# Substitutions at the interface between an antibody Fv and ribosome-binding factor A

The surface that this antibody Fv covers on gammaproteobacterial ribosome-binding factor A is a largely helical patch flanked by loops, with nonpolar side chains lying beside charged ones. All structures and changes in binding described here are computed, with variants judged by how a model scores the predicted interface rather than by experiment.

Target sequence: MRSRQRLYQRPKHFGRELRVADFIQKELADLLRNKVRDPRINASELSVPEVKVSRDLAYADVYVARFLEHPTPTDPTDETVLDVLQRAAGFFRSELAARHSMRTTPELRFHLDRTEAEARRIEELLAQVRRA

Starting design: VH: QVQLQQPGTDLVKPGASVKLSCKASGYIIEDLPMHWVKQRPGQGLEWIGNIFALLNIINQNEKFKNKATLTVDKSSSTAYMHLSSLTSEDSAVYYCAIKQDSLNYWGQGTTLTVSS VL: DIVMTQSQKFMSTSVGDRVSVTCKASQNVRNLVAWYQQKPGQSPKALIYSASNRHSGVPDRFTGSGSGTDFTLTISDVQSEDLTEYFCEQYSSSLTTFGGGTKLEIK

This is the structural model for those sequences.
Amino acid sequence: MRSRQRLYQRPKHFGRELRVADFIQKELADLLRNKVRDPRINASELSVPEVKVSRDLAYADVYVARFLEHPTPTDPTDETVLDVLQRAAGFFRSELAARHSMRTTPELRFHLDRTEAEARRIEELLAQVRRA
Amino acid sequence: QVQLQQPGTDLVKPGASVKLSCKASGYIIEDLPMHWVKQRPGQGLEWIGNIFALLNIINQNEKFKNKATLTVDKSSSTAYMHLSSLTSEDSAVYYCAIKQDSLNYWGQGTTLTVSS
Amino acid sequence: DIVMTQSQKFMSTSVGDRVSVTCKASQNVRNLVAWYQQKPGQSPKALIYSASNRHSGVPDRFTGSGSGTDFTLTISDVQSEDLTEYFCEQYSSSLTTFGGGTKLEIK
């Protein structure tokens, strides 16, 4: 990272959205771990592998992944977790603004990171081809 | 639209407890943090704490940790603040308010009088 | 805790004047300051957030400025309805604090 701790200390003509994305990723992970007390949002089972910030800094697309070592029928669905996170987007935006003096803080849009699911689907398709 | 409704007055005796209410309408009460603010007569604003029911987050001024307990009843869309062991120092107007960028929606306040 | 100090409890001004209400934080609160107006017998009304952003419906004559520790609410072309009380608030941490208030009075 060229700008490790100070997003606005040495701005460049491009890359500002990447620095804001890194800040959001770090601080959201901290908020999920240290502030959230809802059982549907268990920080040990959630990660934020990627954040993409628009060039105008208006929006941040936050990708959330779940890892359930031993899933049960009573576990909340991915859709339920996403709904709670999206309904809390204003709260998270306010907390991010409190942690850094940005002129504007992007609006948060939460998405599921389906990279592991897509990888498993590809492996299943490849296994089917090999057996045929 | 967004409205916060509080009873106008409450009269209680020293040593008793009271549960102040704040009924929310125009939004889902759990989706925004509910703040509570105290104002003694002729004095300024004192932040008591907030509760964000969607994520079960409570933040509270240390001065009020043994005085005030914040809860939300989602089914009645009502936030409550329970005040215990009341003294004359607790006589004040108590506001509920919700915050987006700042505390931009306020209840009308409940005037609590603690008197024998 | 972060102390917000409004050094003048009372300020005298006249309709049409420009007046500035000041607020000093005991430590750096970045731009995370809000300003509120409170008329007698009423709930506070939010004017400014993030030090300089006006809430919707707040007249242009209200201007917020400052960062770090020193903050100012400026009222240009003071109106008679502006002769009331103003509070600053910091929200740079989970523990919010208010200033002691400044009452604007007719000179």

Binder residues carry the prefix H: (heavy chain) or L: (light chain) and are numbered sequentially along each chain; target residues have no prefix.

In the starting design, CDR-H2 sets H:Phe52, H:Leu54, H:Leu55 and H:Ile57 against a hydrophobic patch comprising Val36, Val84, Ala88, Phe91 and Phe92. Beside it, H:Glu30 and H:Asp31 form salt bridges with Arg87. The light chain meets Ala98 and Ser101 through CDR-L1. Each variant is made from, and compared with, the best design so far, called the current lead.

## 1. H:Leu55Val

The change H:Leu55Val, in CDR-H2, scores below the starting design. Leucine lies against Val36, Ala88, Phe91 and Phe92 while its main chain hydrogen-bonds with those of Arg37 and Asp38. Valine reaches only Val36 and Ile41. The shorter, β-branched side chain probably cannot span the gap to the helix bearing Phe91, and the starting design remains the current lead.

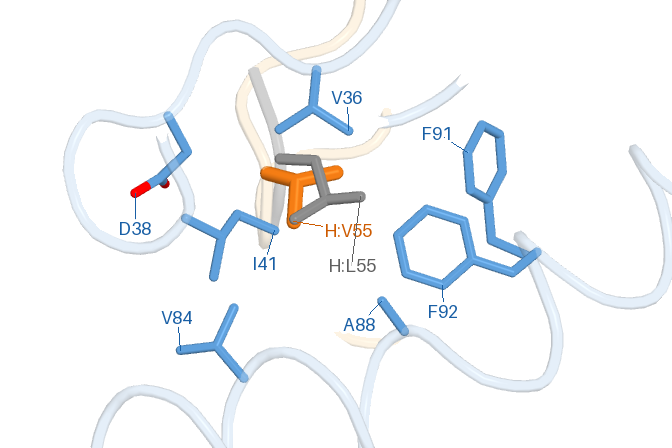
H:Leu55Val near Val36, Ile41 and Phe91, with the old side chain gray, the new one orange and target residues blue. Only one of the repeated predictions is pictured each time, with dashes for its possible hydrogen bonds; the description keeps to bonds found in a majority of the models.

## 2. H:Ser102Tyr

In CDR-H3, H:Ser102Tyr is predicted to strengthen binding and is carried forward. Neither serine nor tyrosine makes a persistent contact with the target. However, nearby H:Gln100 now rests on Gly90 and hydrogen-bonds to the backbone of Phe91. The benefit may therefore be indirect, with the bulky ring favoring a loop conformation that presents the glutamine to the helix.

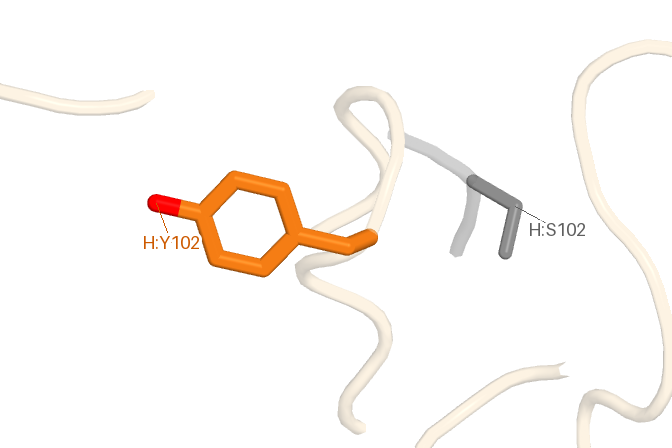
H:Ser102Tyr, with the earlier binder superposed on the new pose and no target residue near enough to draw.

## 3. H:Leu54Arg

H:Leu54Arg is far inferior by the score and is discarded. This CDR-H2 leucine contacts Val84, Arg87 and Ala88, and its backbone hydrogen-bonds to Arg40. With arginine, the Fv adopts a different pose in which the new residue only grazes Arg87. A positive charge is plausibly unwelcome on a nonpolar surface bordered by Arg40 and Arg87.

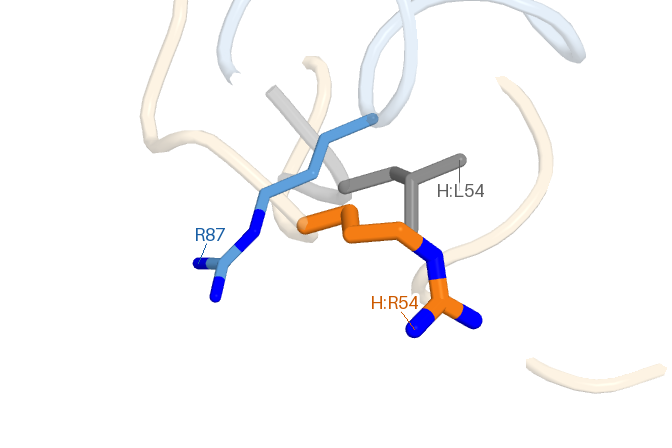
H:Leu54Arg beside Arg87, with the earlier binder superposed on the new pose.

## 4. L:Asn31His

The CDR-L1 variant L:Asn31His scores above the current lead and replaces it. Whereas asparagine scarcely reaches Arg103, histidine packs against it, and the backbone of L:Ser50 gains a hydrogen bond to the same residue. The flat imidazole ring likely gives the arginine a broader surface to lie on.

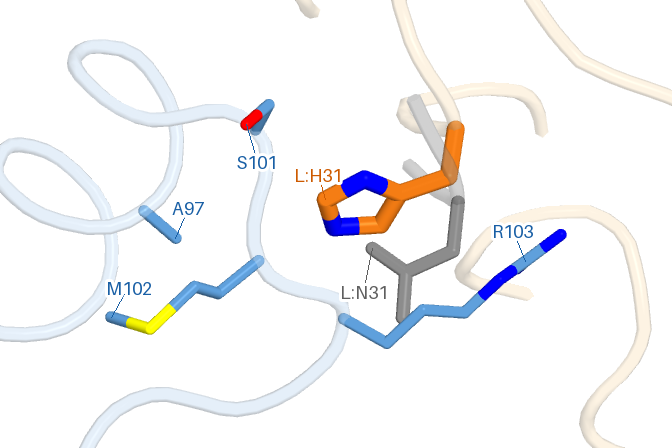
L:Asn31His with Ala97, Ser101, Met102 and Arg103.

## 5. H:Phe52Leu, H:Leu55Ala and L:Arg30Gly

Together, H:Phe52Leu, H:Leu55Ala and L:Arg30Gly are predicted to weaken binding greatly, and none is kept. In the current lead, both heavy-chain residues cover Ala88 and Phe91, while L:Arg30 contacts Ser101 and hydrogen-bonds to the backbone of Ala98. The variant cannot be placed reliably on the target, so its contacts are unknown. Each change shrinks an interface side chain, suggesting lost packing, but their effects cannot be separated.

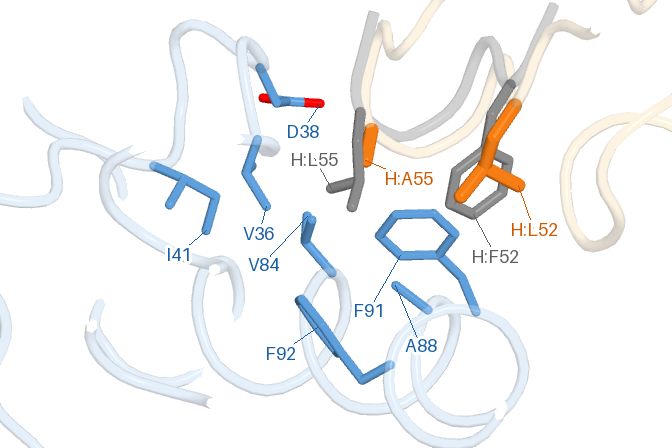
H:Leu55Ala and H:Phe52Leu near Val36, Ala88, Phe91 and Phe92.

## 6. H:Pro33Tyr

H:Pro33Tyr, in CDR-H1, scores about level with the current lead and is not adopted. Tyrosine packs against Phe91, which proline only brushes. Elsewhere, H:Leu55 gains contact with Asp38, and L:Arg30 bonds to the backbone of Ala97. In exchange, H:Leu54 leaves Val84, and H:Leu55 loses both Val36 and its main-chain bond with Arg37. The gains and losses appear to cancel.

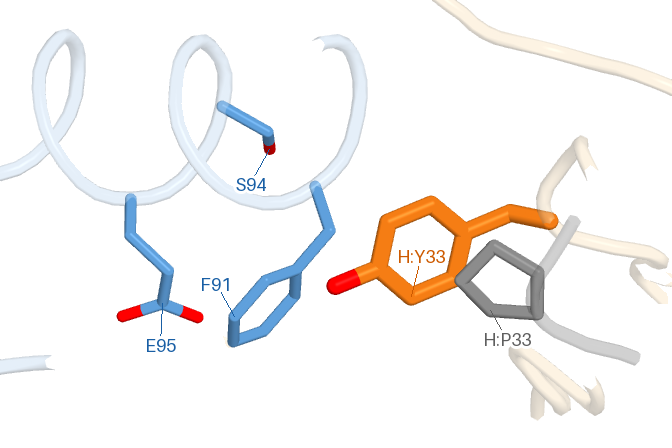
H:Pro33Tyr with Phe91, Ser94 and Glu95.

## 7. L:Ser92Lys

Predicted binding is essentially unchanged by L:Ser92Lys in CDR-L3, so the current lead stands. Serine and lysine alike make only glancing contact with Ala98, which may explain why a longer, charged side chain is tolerated. New hydrogen bonds from L:Arg30 and L:His31 to the backbones of Ala97 and Arg103, respectively, bring no evident advantage.

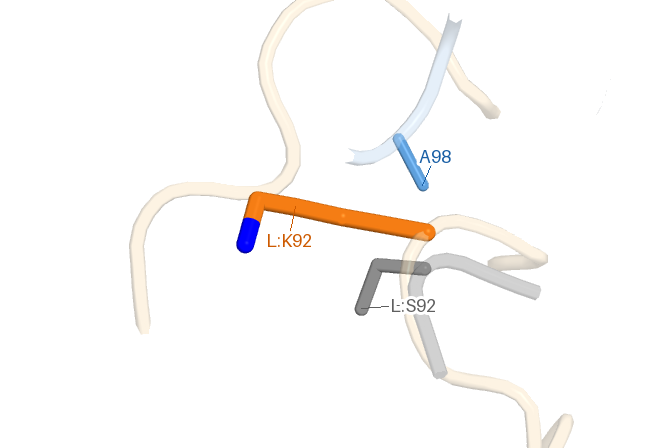
L:Ser92Lys beside Ala98.

## 8. L:Ser50Asn

The CDR-L2 change L:Ser50Asn is on a par with the current lead and is set aside. The hydrogen bond between the serine backbone and Arg103 disappears, leaving asparagine in marginal contact with that residue. This bond, which arrived with L:Asn31His, thus seems to contribute little.

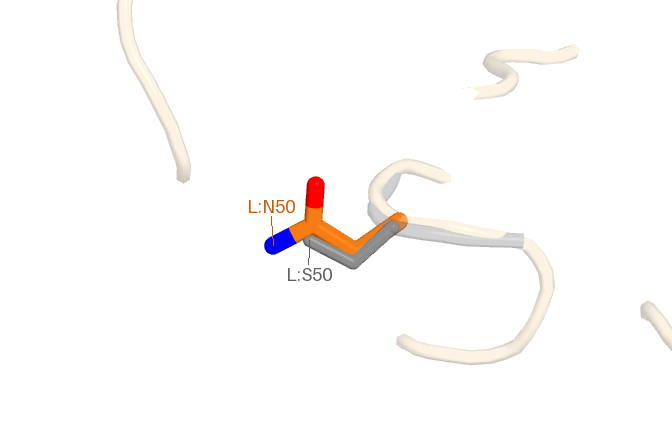
L:Ser50Asn, with no target residue close enough to be shown.

## 9. H:Leu55Phe

H:Leu55Phe scores far below the current lead, which keeps its leucine. Phenylalanine retains the hydrophobic partners and adds Asp38 and Val84, but forfeits the main-chain bonds with Arg37 and Asp38. Around it, H:Leu54 loses Val84 and H:Ile57 loses Lys35. The hydrogen bond of H:Gln100 moves from Phe91 to Gly90, and new ones join H:Tyr102 to Glu107 and L:His31 to the Met102 backbone. The large ring may wedge CDR-H2 out of its close fit, a cost that the added contacts do not repay.

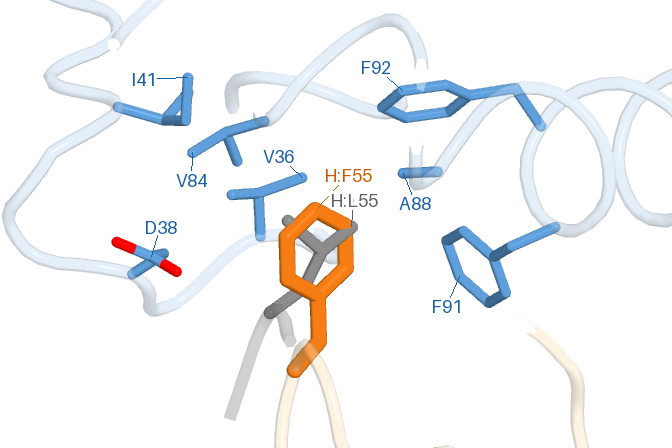
H:Leu55Phe among Val36, Asp38, Val84, Ala88, Phe91 and Phe92.

## 10. L:Arg30Asn, L:Ser92Lys and L:Ser94Asp

The variant combining L:Arg30Asn, L:Ser92Lys and L:Ser94Asp is superior by the score and becomes the current lead. In CDR-L1, L:Asn30 stays against Ser101 but hydrogen-bonds to the backbone of His100 instead of Ala98, and L:His31 gains a bond to the backbone of Met102. In CDR-L3, L:Lys92 still only skims Ala98. L:Asp94 turns a faint contact with Lys35 into a salt bridge, although it sits near the like charge of Glu95.

Because L:Ser92Lys is neutral alone, the salt bridge and the rearranged hydrogen bonds are the likelier sources of the gain, but no single change can be credited.

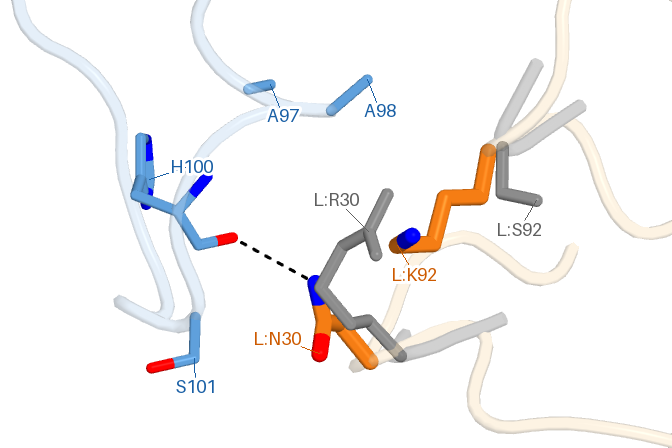
L:Arg30Asn and L:Ser92Lys with Ala97, Ala98, His100 and Ser101.

## 11. H:Leu54Met

H:Leu54Met is predicted to weaken binding and is not retained. In the current lead, leucine lies on Arg87 and Ala88. Methionine preserves the backbone bond to Arg40 and the contact with Arg87, but trades Ala88 for Val84, while H:Lys74 comes close to the similarly charged Arg40. Either that repulsion or a poorer fit of the flexible, unbranched side chain could account for the decline.

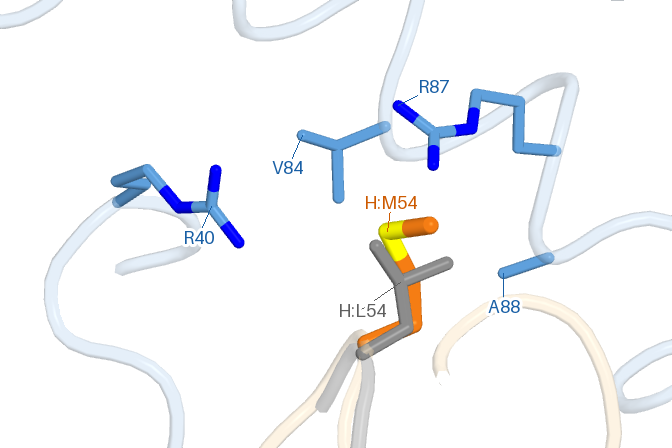
H:Leu54Met with Arg40, Val84, Arg87 and Ala88.

## 12. H:Leu55Lys

By the score, H:Leu55Lys is greatly inferior, and the current lead is kept. The leucine it replaces now nestles among Val36, Ile41, Ala88 and Phe91. With lysine, no dependable binding pose emerges, presumably because burying a charge among these nonpolar residues is costly.

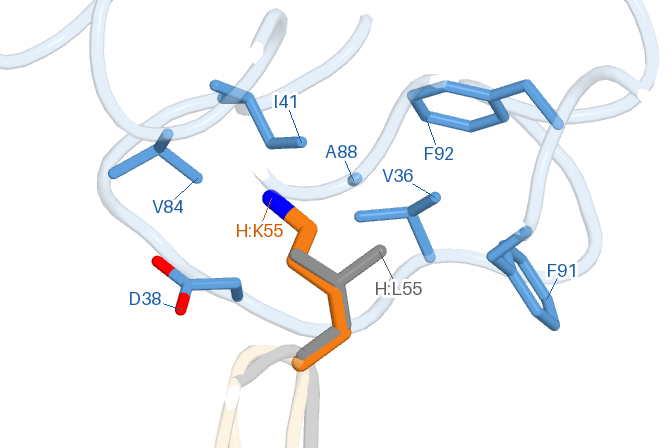
H:Leu55Lys superposed on the earlier pose, near Val36, Ile41, Ala88 and Phe91.

## 13. H:Leu55Ser

With H:Leu55Ser, the design scores far below the current lead and is dropped. Its placement on the target is uncertain, so new contacts cannot be assigned. Small, polar serine would be expected to leave unfilled the hydrophobic space that leucine occupies between Val36 and Phe91.

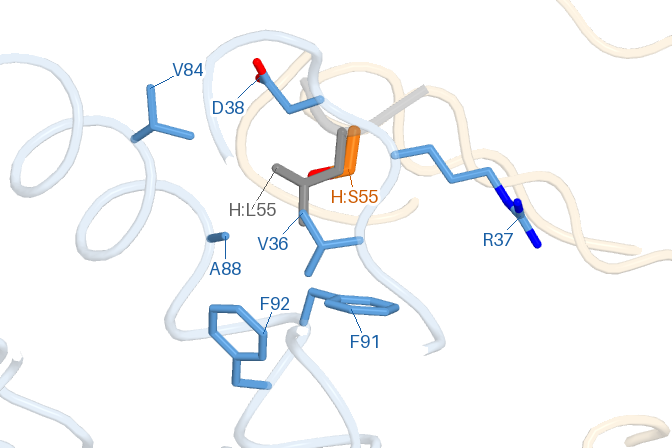
H:Leu55Ser near Val36, Arg37, Asp38, Ala88 and Phe91.

## 14. H:Asp31Asn, H:Leu55Thr and L:Asn30His

Combining H:Asp31Asn, H:Leu55Thr and L:Asn30His sharply weakens predicted binding, leaving the current lead in place. No trustworthy pose is obtained. The changes remove a charge paired with Arg87, put a short polar residue in the hydrophobic patch, and replace the asparagine bonded to the His100 backbone. Other results at H:Leu55 make the threonine a reasonable suspect, although this variant does not isolate it.

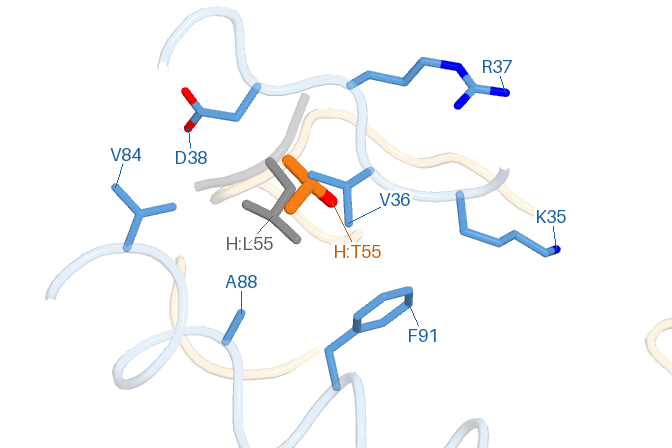
H:Leu55Thr near Lys35, Val36, Ala88 and Phe91.

## The final design and the preferences of the target

The best design overall is variant 10, which scores far above the start and has a confidently predicted interface. It carries H:Ser102Tyr, L:Arg30Asn, L:Asn31His, L:Ser92Lys and L:Ser94Asp.

Final design: VH: QVQLQQPGTDLVKPGASVKLSCKASGYIIEDLPMHWVKQRPGQGLEWIGNIFALLNIINQNEKFKNKATLTVDKSSSTAYMHLSSLTSEDSAVYYCAIKQDYLNYWGQGTTLTVSS VL: DIVMTQSQKFMSTSVGDRVSVTCKASQNVNHLVAWYQQKPGQSPKALIYSASNRHSGVPDRFTGSGSGTDFTLTISDVQSEDLTEYFCEQYKSDLTTFGGGTKLEIK

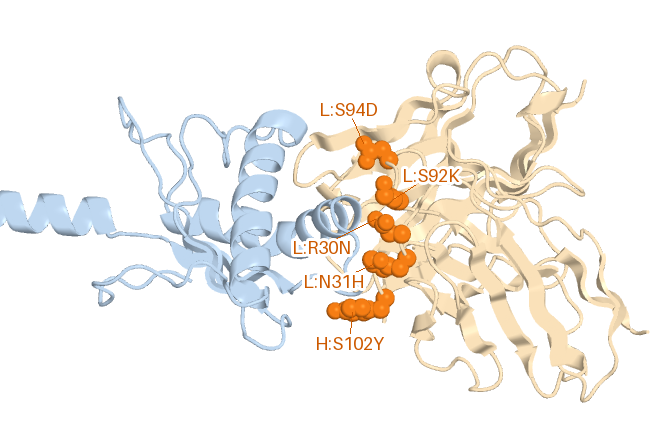
The final complex, with the target pale blue, the binder pale orange and side chains that differ from the start as orange spheres.

The predictions favor a closely fitted hydrophobic center in CDR-H2, with H:Leu55 among Val36, Ile41, Ala88 and Phe91, and H:Leu54 on Arg87 and Ala88. Leucine outscores every replacement tried at either position. H:Phe52 and H:Ile57 complete the cover over Phe91, though neither is varied alone.

Around this center, the favored model pairs opposite charges: H:Glu30 and H:Asp31 with Arg87, H:Asp101 with Arg93, and L:Asp94 with Lys35. Polar side chains meet exposed backbone, with L:Asn30 at His100, H:Gln100 at Phe91, and L:His31 at Met102, its ring also lying against Arg103. Tyrosine at H:102 appears to help indirectly.

The predictions disfavor smaller, bulkier, polar or charged substitutes for H:Leu55, and arginine or methionine in place of H:Leu54. They favor keeping that center intact and seeking gains in the surrounding CDR-H3 and light-chain loops.